# Fitting a nanobody to a prophage PssSM-02 structural protein

A phenylalanine sits at the end of a helix in our target, a structural protein from prophage PssSM-02. Arginines share the helix, and the neighbouring strands and loops offer a mix of hydrophobic side chains and glutamines. The binder is a 118-residue nanobody. Nothing here comes from a binding experiment: every structure and outcome is a prediction.

Target sequence: MSAFYGRTAETALRLITRFGQPVTIRDIKPGEYDPETGSSGPETVTEQTAQGILLDFTGLEFQNNSLIKQGDKKLKVAAQGLEWAPDLLNKVVIQGRTWSIVPPLKEINPAGTPILYELQVRS

Starting nanobody: QVQLVESGGGLVRPGGSLRLSCAASGSTSGIIAMGWYRQAPGKQRELVARINNSGYTNYADSVKGRFTISRDNAKNAVYLQMNSLKPEDTAVYYCNAATYYEDEYEYWGQGTQVTVSS

The predicted pose of the binder on its target:
């Protein structure tokens, strides 16, 4: 596994194993429109859980990227345990706090199978 | 470089309590987790408790329900409240901090002795 993914991905997976925690990825789909009532039904919520870790952005990262706002975090999520690929419309729940995913969302899949997601999250 | 300074160790009777403190200084912005390990004579160093940046905690089975780890993020300090102490808790307790900036590093305190005896 390690030689196939390179040292950066291997390091991230090791950090998640040693210092990480459960994270929940929540997909919320709007209710379908009902032309009989003229309204939409309730939202559909689907969740999945994997191991991940929140990391701070460095001062250099803030200095070099104006798209990183104060309070943003890096989230690394192991793909093991996920049933579907996270996307930018999903929410992330960590310790009862909900985060939005903002660009970029990066999938690490060196053999065509995802092993790691790297996300910028905002609360 | 991160420096860790421990305090709060000592001698206590079985059933007693102690509170360990560890303050981190230096390049602390990269700390991702802090915790406590212990080593009794003739034994390997073992994890006691760890807390990560989001407040998620891990405990050794032998201390669950008796020890509580907490962190003051503003002070980069970690605390271990040790209640219902037993003679088998006797050890040198070491503060640990893990950092990640581009490479991962771990830092250790000097250790503080905890002795639980009648």
């Amino acid at each position: 596994m390690s030689a196939f993914y390179g040292r950066t991905a291997e390091t991230a997976l090791r950090l998640i194993t040693r210092f990480g925690q459960p994270v929940t990825i929540r997909d919320i789909k709007p209710g379908e429109y009902d032309p009989e009532t003229g309204s939409s039904g309730p939202e559909t919520v689907t969740e999945q859980t994997a191991q991940g870790i929140l990391l701070d952005f460095t001062g250099l990262e803030f200095q070099n990227n104006s798209l990183i706002k104060q309070g943003d975090k890096k989230l690394k999520v192991a793909a093991q345990g996920l049933e579907w690929a996270p996307d930018l419309l999903n929410k992330v729940v960590i310790q009862g706090r909900t985060w939005s995913i903002v660009p970029p969302l990066k999938e690490i899949n060196p053999a065509g199978t995802p092993i790691l997601y790297e996300l910028q999250v905002r609360s | 470089q991160v420096q860790l300074v421990e305090s709060g160790g000592g001698l206590v009777r079985p059933g007693g309590s102690l509170r360990l403190s560890c303050a981190a200084s230096g390049s602390t912005s990269g700390i991702i987790a802090m915790g406590w390990y212990r080593q009794a004579p003739g034994k390997q160093r073992e994890l006691v408790a760890r807390i990560n940046n989001s407040g998620y905690t891990n405990y050794a089975d032998s201390v669950k329900g008796r020890f509580t780890i907490s962190r003051d993020n503003a002070k980069n300090a970690v605390y271990l409240q040790m209640n219902s102490l037993k003679p088998e808790d006797t050890a040198v307790y070491y503060c640990n901090a893990a950092t990640y900036y581009e490479d991962e590093y771990e830092y250790w305190g000097q250790g503080t002795q905890v002795t639980v005896s009648s």

Numbering runs sequentially along each chain, without an antibody scheme. The phenylalanine is target F19, surrounded in the starting model by binder I32 and A33 from CDR1, R50 from CDR2 and A98 from CDR3. Binder Y56 and Y100 cover nearby patches, while binder E104 and E106 pair with target R14 and R18. Each variant is compared with the parent sequence, meaning the best design so far.

## 1. S54V

Does S54V give the target a stronger partner than the parent sequence? Yes, a stronger partner is predicted.

In CDR2, the serine hydrogen-bonds to target Q21. Valine gives up that bond and nestles among target Q21, L54, I94 and Q95, while binder I32 loses touch with target L55. The leucine and isoleucine make this spot partly hydrophobic, which probably suits valine better. S54V is carried forward.

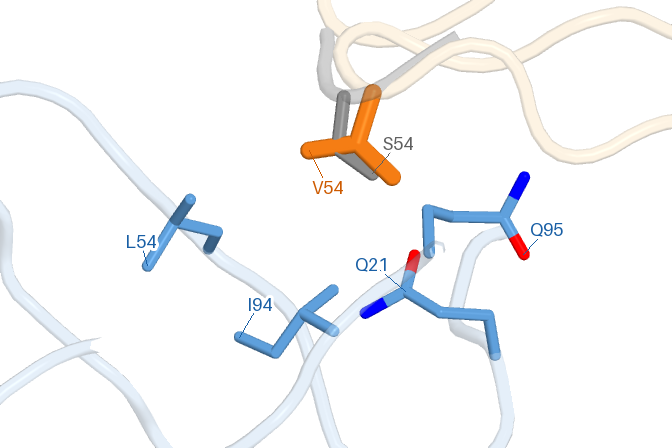
S54V beside target Q21, L54, I94 and Q95, with the old side chain in gray, the new one in orange and target residues in blue. Throughout, dashed lines are the polar contacts of just the one model drawn; only those that persist from model to model count as bonds in the text.

## 2. Y56W+A98G

Does Y56W+A98G cost us anything in binding? Yes, a great deal of predicted binding is lost.

Tryptophan in CDR2 covers target Q21, P22 and Q95, just as tyrosine does. In CDR3, glycine lacks the methyl group that rests against target F19 and hardly reaches the ring. A gap there or a looser backbone could explain the loss, though the bulkier tryptophan may contribute.

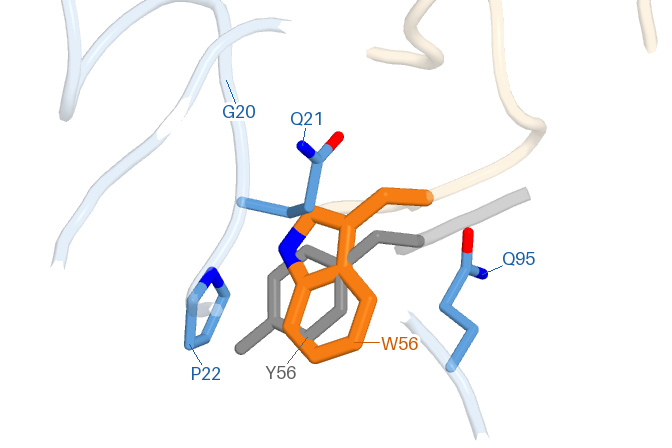
Y56W with target G20, Q21, P22 and Q95.

## 3. A33I+Y100G

Is A33I+Y100G worth making? Probably not; binding is predicted to fall.

Isoleucine in CDR1 keeps the contact with target F19 and also reaches R18. In CDR3, glycine removes a ring that lies across target T11, L15 and L55. The nanobody shifts, and its E102 finds a salt bridge with target K76, but its R50 lets go of target R18 and F19. The missing ring is a plausible cause, as is crowding by isoleucine.

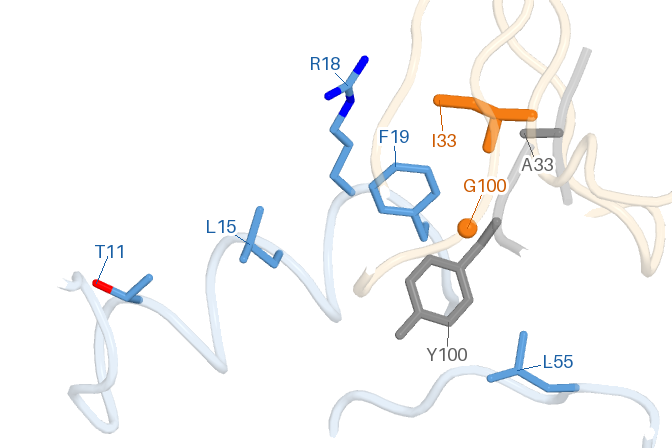
Y100G and A33I with target T11, L15, R18, F19 and L55.

## 4. I32F+A33G

If we introduce I32F+A33G, does binding go down? Yes, predicted binding drops sharply.

Both original CDR1 residues touch target F19. The new phenylalanine extends to target L15, I53 and L55 as well, while glycine only grazes F19. Binder V54 also slips off target Q21 and Q95. A wider reach at one position apparently cannot make up for a poorer fit nearby, although the effects of the two mutations cannot be separated.

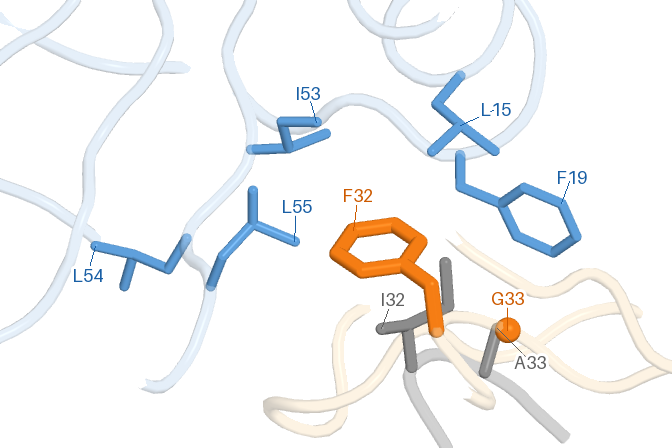
I32F and A33G with target L15, F19, I53, L54 and L55.

## 5. Y56F+Y100V

Is Y56F+Y100V a favourable change for binding? No, the prediction is unfavourable.

Phenylalanine retains the CDR2 contacts with target Q21, P22 and Q95. Valine in CDR3 keeps target L55 but trades T11 and L15 for F4 and a backbone hydrogen bond to S2. The binder moves, and its E104 loses target R14 and L15. This suggests a weakened hold on the helix, without ruling out a role for the hydroxyl of binder Y56.

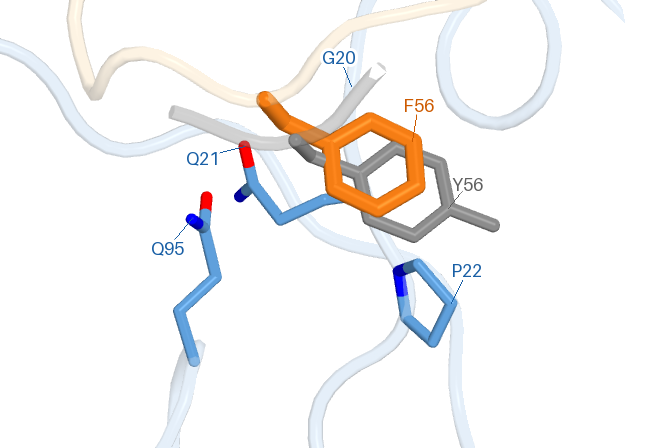
Y56F with target G20, Q21, P22 and Q95.

## 6. E104L

Is binding impaired by E104L? Yes, in the model it is impaired.

This CDR3 glutamate forms a salt bridge with target R14 and leans on L15. Leucine cannot pair with a charge and settles against target F4 and F19 instead, while binder Y100 loses target L15. The new hydrophobic contacts seem a poor exchange for an acid beside the arginine.

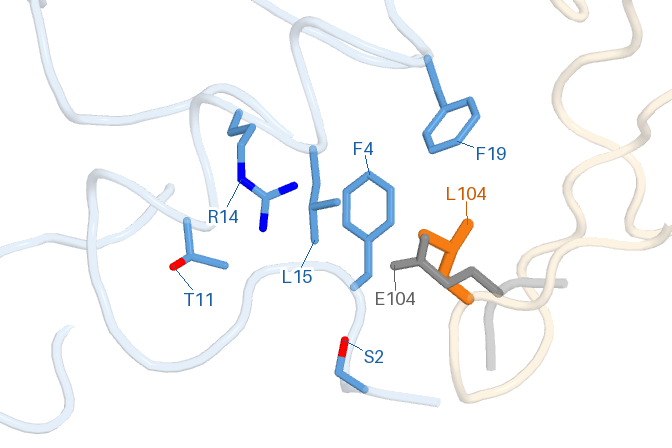
E104L with target F4, T11, R14, L15 and F19.

## 7. Y101D

Does Y101D make the nanobody a stronger partner? No, an equivalent one is predicted.

The CDR3 tyrosine has no consistent contact in the parent sequence, and aspartate merely brushes target T58. Lying at the edge of the interface probably lets this position accept very different chemistry. The parent sequence stays as it is.

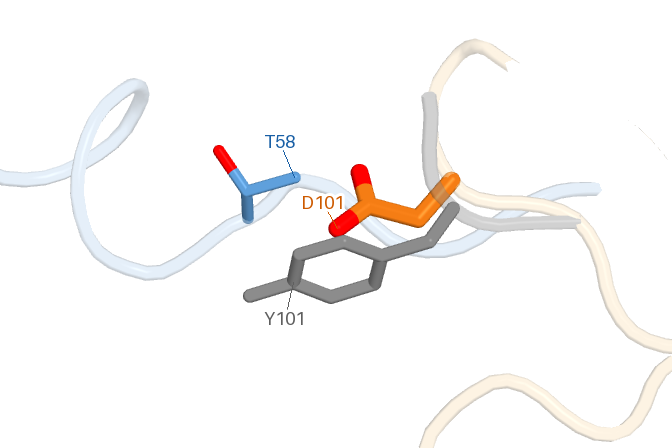
Y101D with target T58.

## 8. N53P

Is there a binding cost to N53P? Yes, the computed loss is large.

In the parent sequence, this CDR2 asparagine hydrogen-bonds to the backbone of target L54. Proline makes no lasting contact, and its neighbours suffer too: binder N52 loses its bond to the target F19 backbone, and binder V54 leaves target Q21 and Q95. Proline cannot donate a hydrogen bond and restricts the backbone, so it may distort this stretch of the loop.

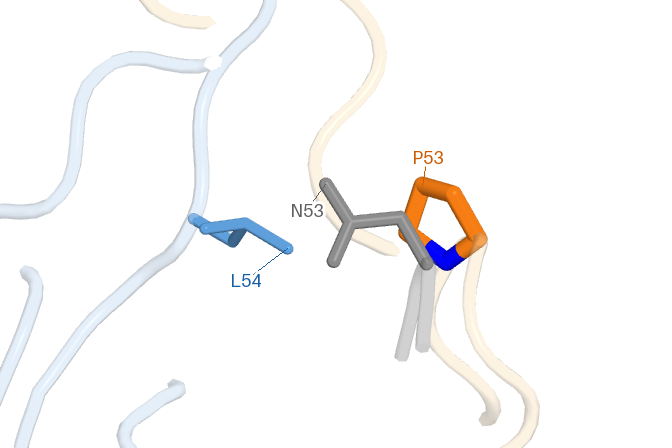
N53P with target L54.

## 9. Y56Q

What about Y56Q: is it worth it? Probably not; binding is predicted to fall steeply.

The tyrosine lies over target Q21, P22 and Q95. With glutamine, the nanobody cannot be placed reliably on the target, so there are no new contacts to interpret. A flexible polar chain may simply be unable to replace the broad face of the ring.

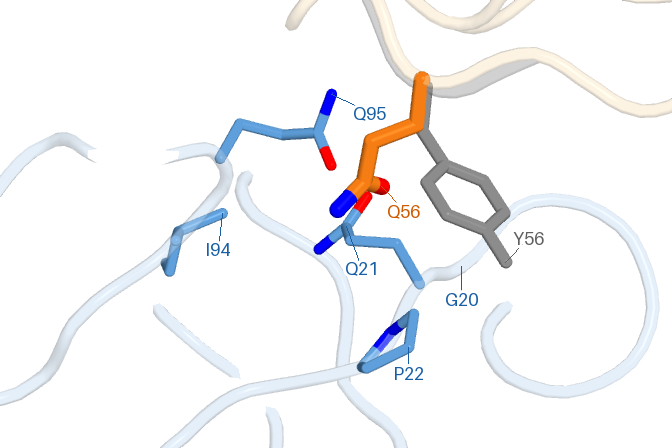
Y56Q, laid onto the earlier design's pose, with target G20, Q21, P22, I94 and Q95.

## 10. Y56K

So if we introduce Y56K, does binding go down? Yes, it is expected to drop.

Lysine still touches target Q21 but leaves P22 and Q95 uncovered. Together with the glutamine result, this suggests that the patch prefers a flat ring to a flexible chain. Even polar residues such as the target's glutamines offer surfaces for a ring to rest on.

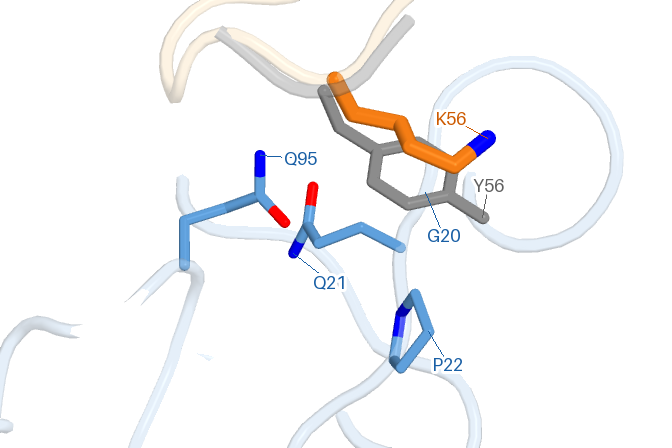
Y56K with target G20, Q21, P22 and Q95.

## 11. G30Y+T99R

Would G30Y+T99R be favourable for binding? Yes, it is predicted to be favourable.

Where the CDR1 glycine makes no regular contact, tyrosine reaches target D56 and T58 in a loop. Binder position 99, in CDR3, has no stable partner on the target as either threonine or arginine. The added tyrosine surface is the visible explanation, but an indirect effect of arginine remains possible. Both mutations join S54V in the parent sequence.

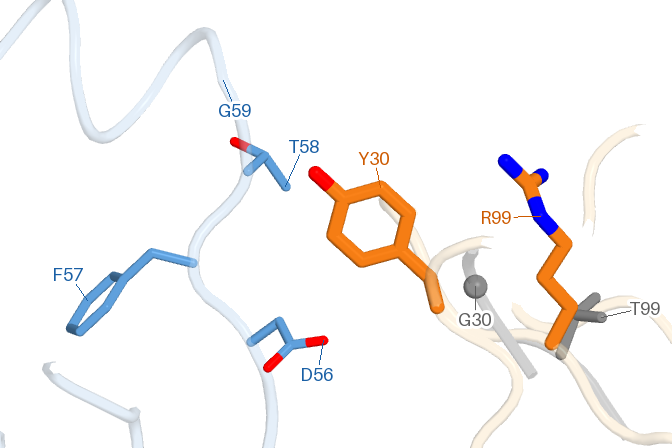
G30Y and T99R with target D56, F57, T58 and G59.

## 12. T57I+N58T+Y101D+E102G

Is binding impaired by T57I+N58T+Y101D+E102G? Not at all; predicted binding is enhanced.

Binder positions 57 and 58 in CDR2 and 102 in CDR3 make no persistent contact before or after. Binder Y101, which now rests on target T58, becomes an aspartate that scarcely meets it. Binder E104 gains target T11 and loses a salt bridge it has with target R18 in the parent model. These contacts do not explain the gain. All four mutations are carried forward.

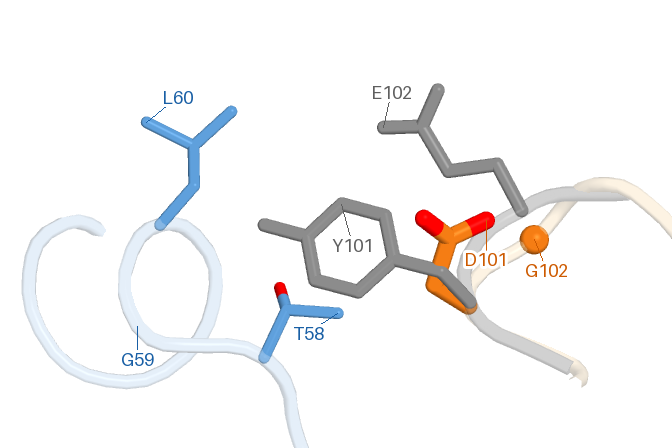
Y101D and E102G with target T58, G59 and L60.

## 13. Y30G+N53F+D101Y+E104Q

Does Y30G+N53F+D101Y+E104Q give the target a stronger partner? No, a much weaker one is predicted.

Glycine abandons target D56 and T58, and glutamine loses the glutamate's hold on target T11, R14 and L15. Phenylalanine exchanges the hydrogen bond to the target L54 backbone for contact with L54, L55, D56 and K73. As the binder repositions, its restored Y101 touches target T58 and hydrogen-bonds to target K74 and the D56 backbone. The new interactions apparently fail to replace the old ones, though no single mutation can be blamed.

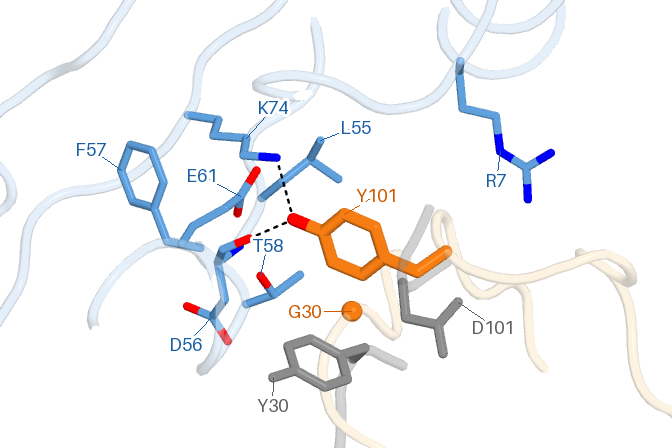
D101Y and Y30G with target L55, D56, F57, T58 and K74.

## 14. Y30D+A33M+Y56P+E104D

Does Y30D+A33M+Y56P+E104D cost us any binding? Yes, the predicted loss is severe.

Binder D30 leaves target D56 and T58 for salt bridges with target K74 and K76, but lands near the like charge of E118. Methionine stays against target F19, proline gives up nearly all of the tyrosine's patch, and the shorter binder D104 keeps target L15 without bridging to R14. The nanobody shifts, and its R50, N52 and N53 each lose hydrogen bonding. The damage is probably spread across the interface.

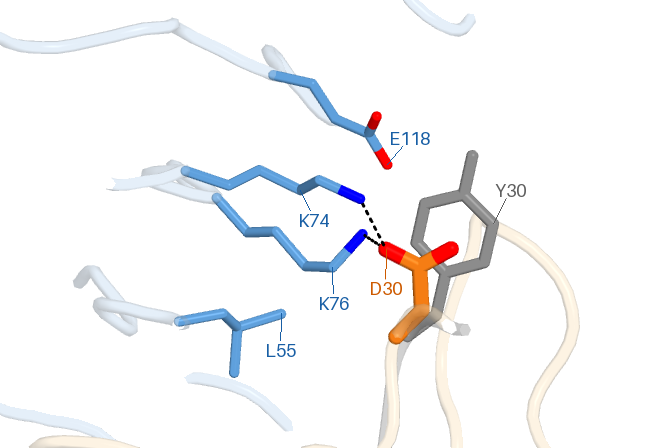
Y30D, with the old binder laid onto the new pose, beside target L55, K74, K76 and E118.

## 15. Y30M+G55F+Y56V+Y100Q

Is Y30M+G55F+Y56V+Y100Q worthwhile? Probably not; a large fall in binding is predicted.

Methionine keeps target D56 and T58, and phenylalanine in CDR2 only skims target Q95, as glycine does. Valine misses target P22. Glutamine retains target L55 and bonds to the D56 backbone but gives up T11 and L15. Binder V54 also loses target I94 and Q95. Thinner coverage where the tyrosines sat is a likely cause, though the mutations are not tested separately.

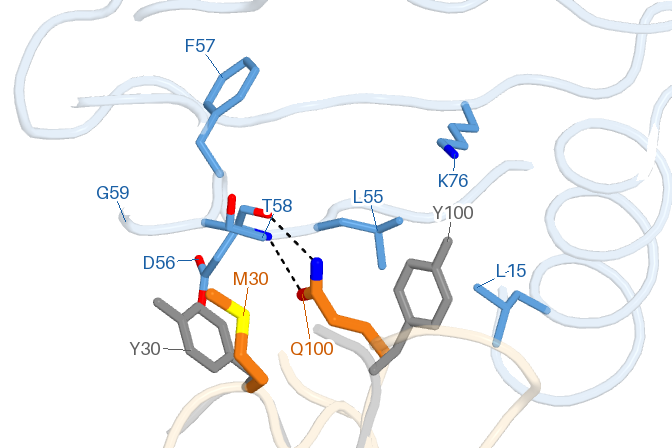
Y30M and Y100Q with target L15, L55, D56 and T58.

## What this target wants from a binder

The best design is variant 12, which carries G30Y+S54V+T57I+N58T+T99R+Y101D+E102G. It is predicted to bind far better than the starting nanobody, and its interface is modelled with confidence.

Final nanobody: QVQLVESGGGLVRPGGSLRLSCAASGSTSYIIAMGWYRQAPGKQRELVARINNVGYITYADSVKGRFTISRDNAKNAVYLQMNSLKPEDTAVYYCNAARYDGDEYEYWGQGTQVTVSS

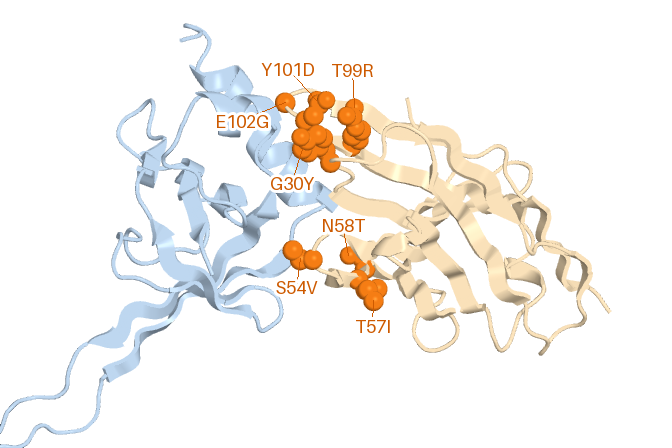
The whole final complex, with the target in pale blue, the binder in pale orange and side chains that differ from the start as orange spheres.

The predictions favour a close fit around target F19, supplied by binder I32, R50 and the small alanines at 33 and 98. In CDR2, they favour hydrogen bonds from R50, N52 and N53 to the target backbone, a compact hydrophobic valine at 54, and tyrosine at 56 over target Q21, P22 and Q95. Along the helix, the preferred binder has Y100 against target T11 and L15, with glutamates at 104 and 106 facing target R14 and R18. Binder Y30 extends the interface to target D56 and T58, although its gain appears only together with T99R.

The clearest things to avoid in the binder, each predicted to weaken binding on its own, are proline at 53, glutamine or lysine at 56, and leucine at 104. Combined mutations also argue, less directly, against glycine at 33 or 98 and against shrinking Y100. Position 101, on the rim, appears to leave more room for change.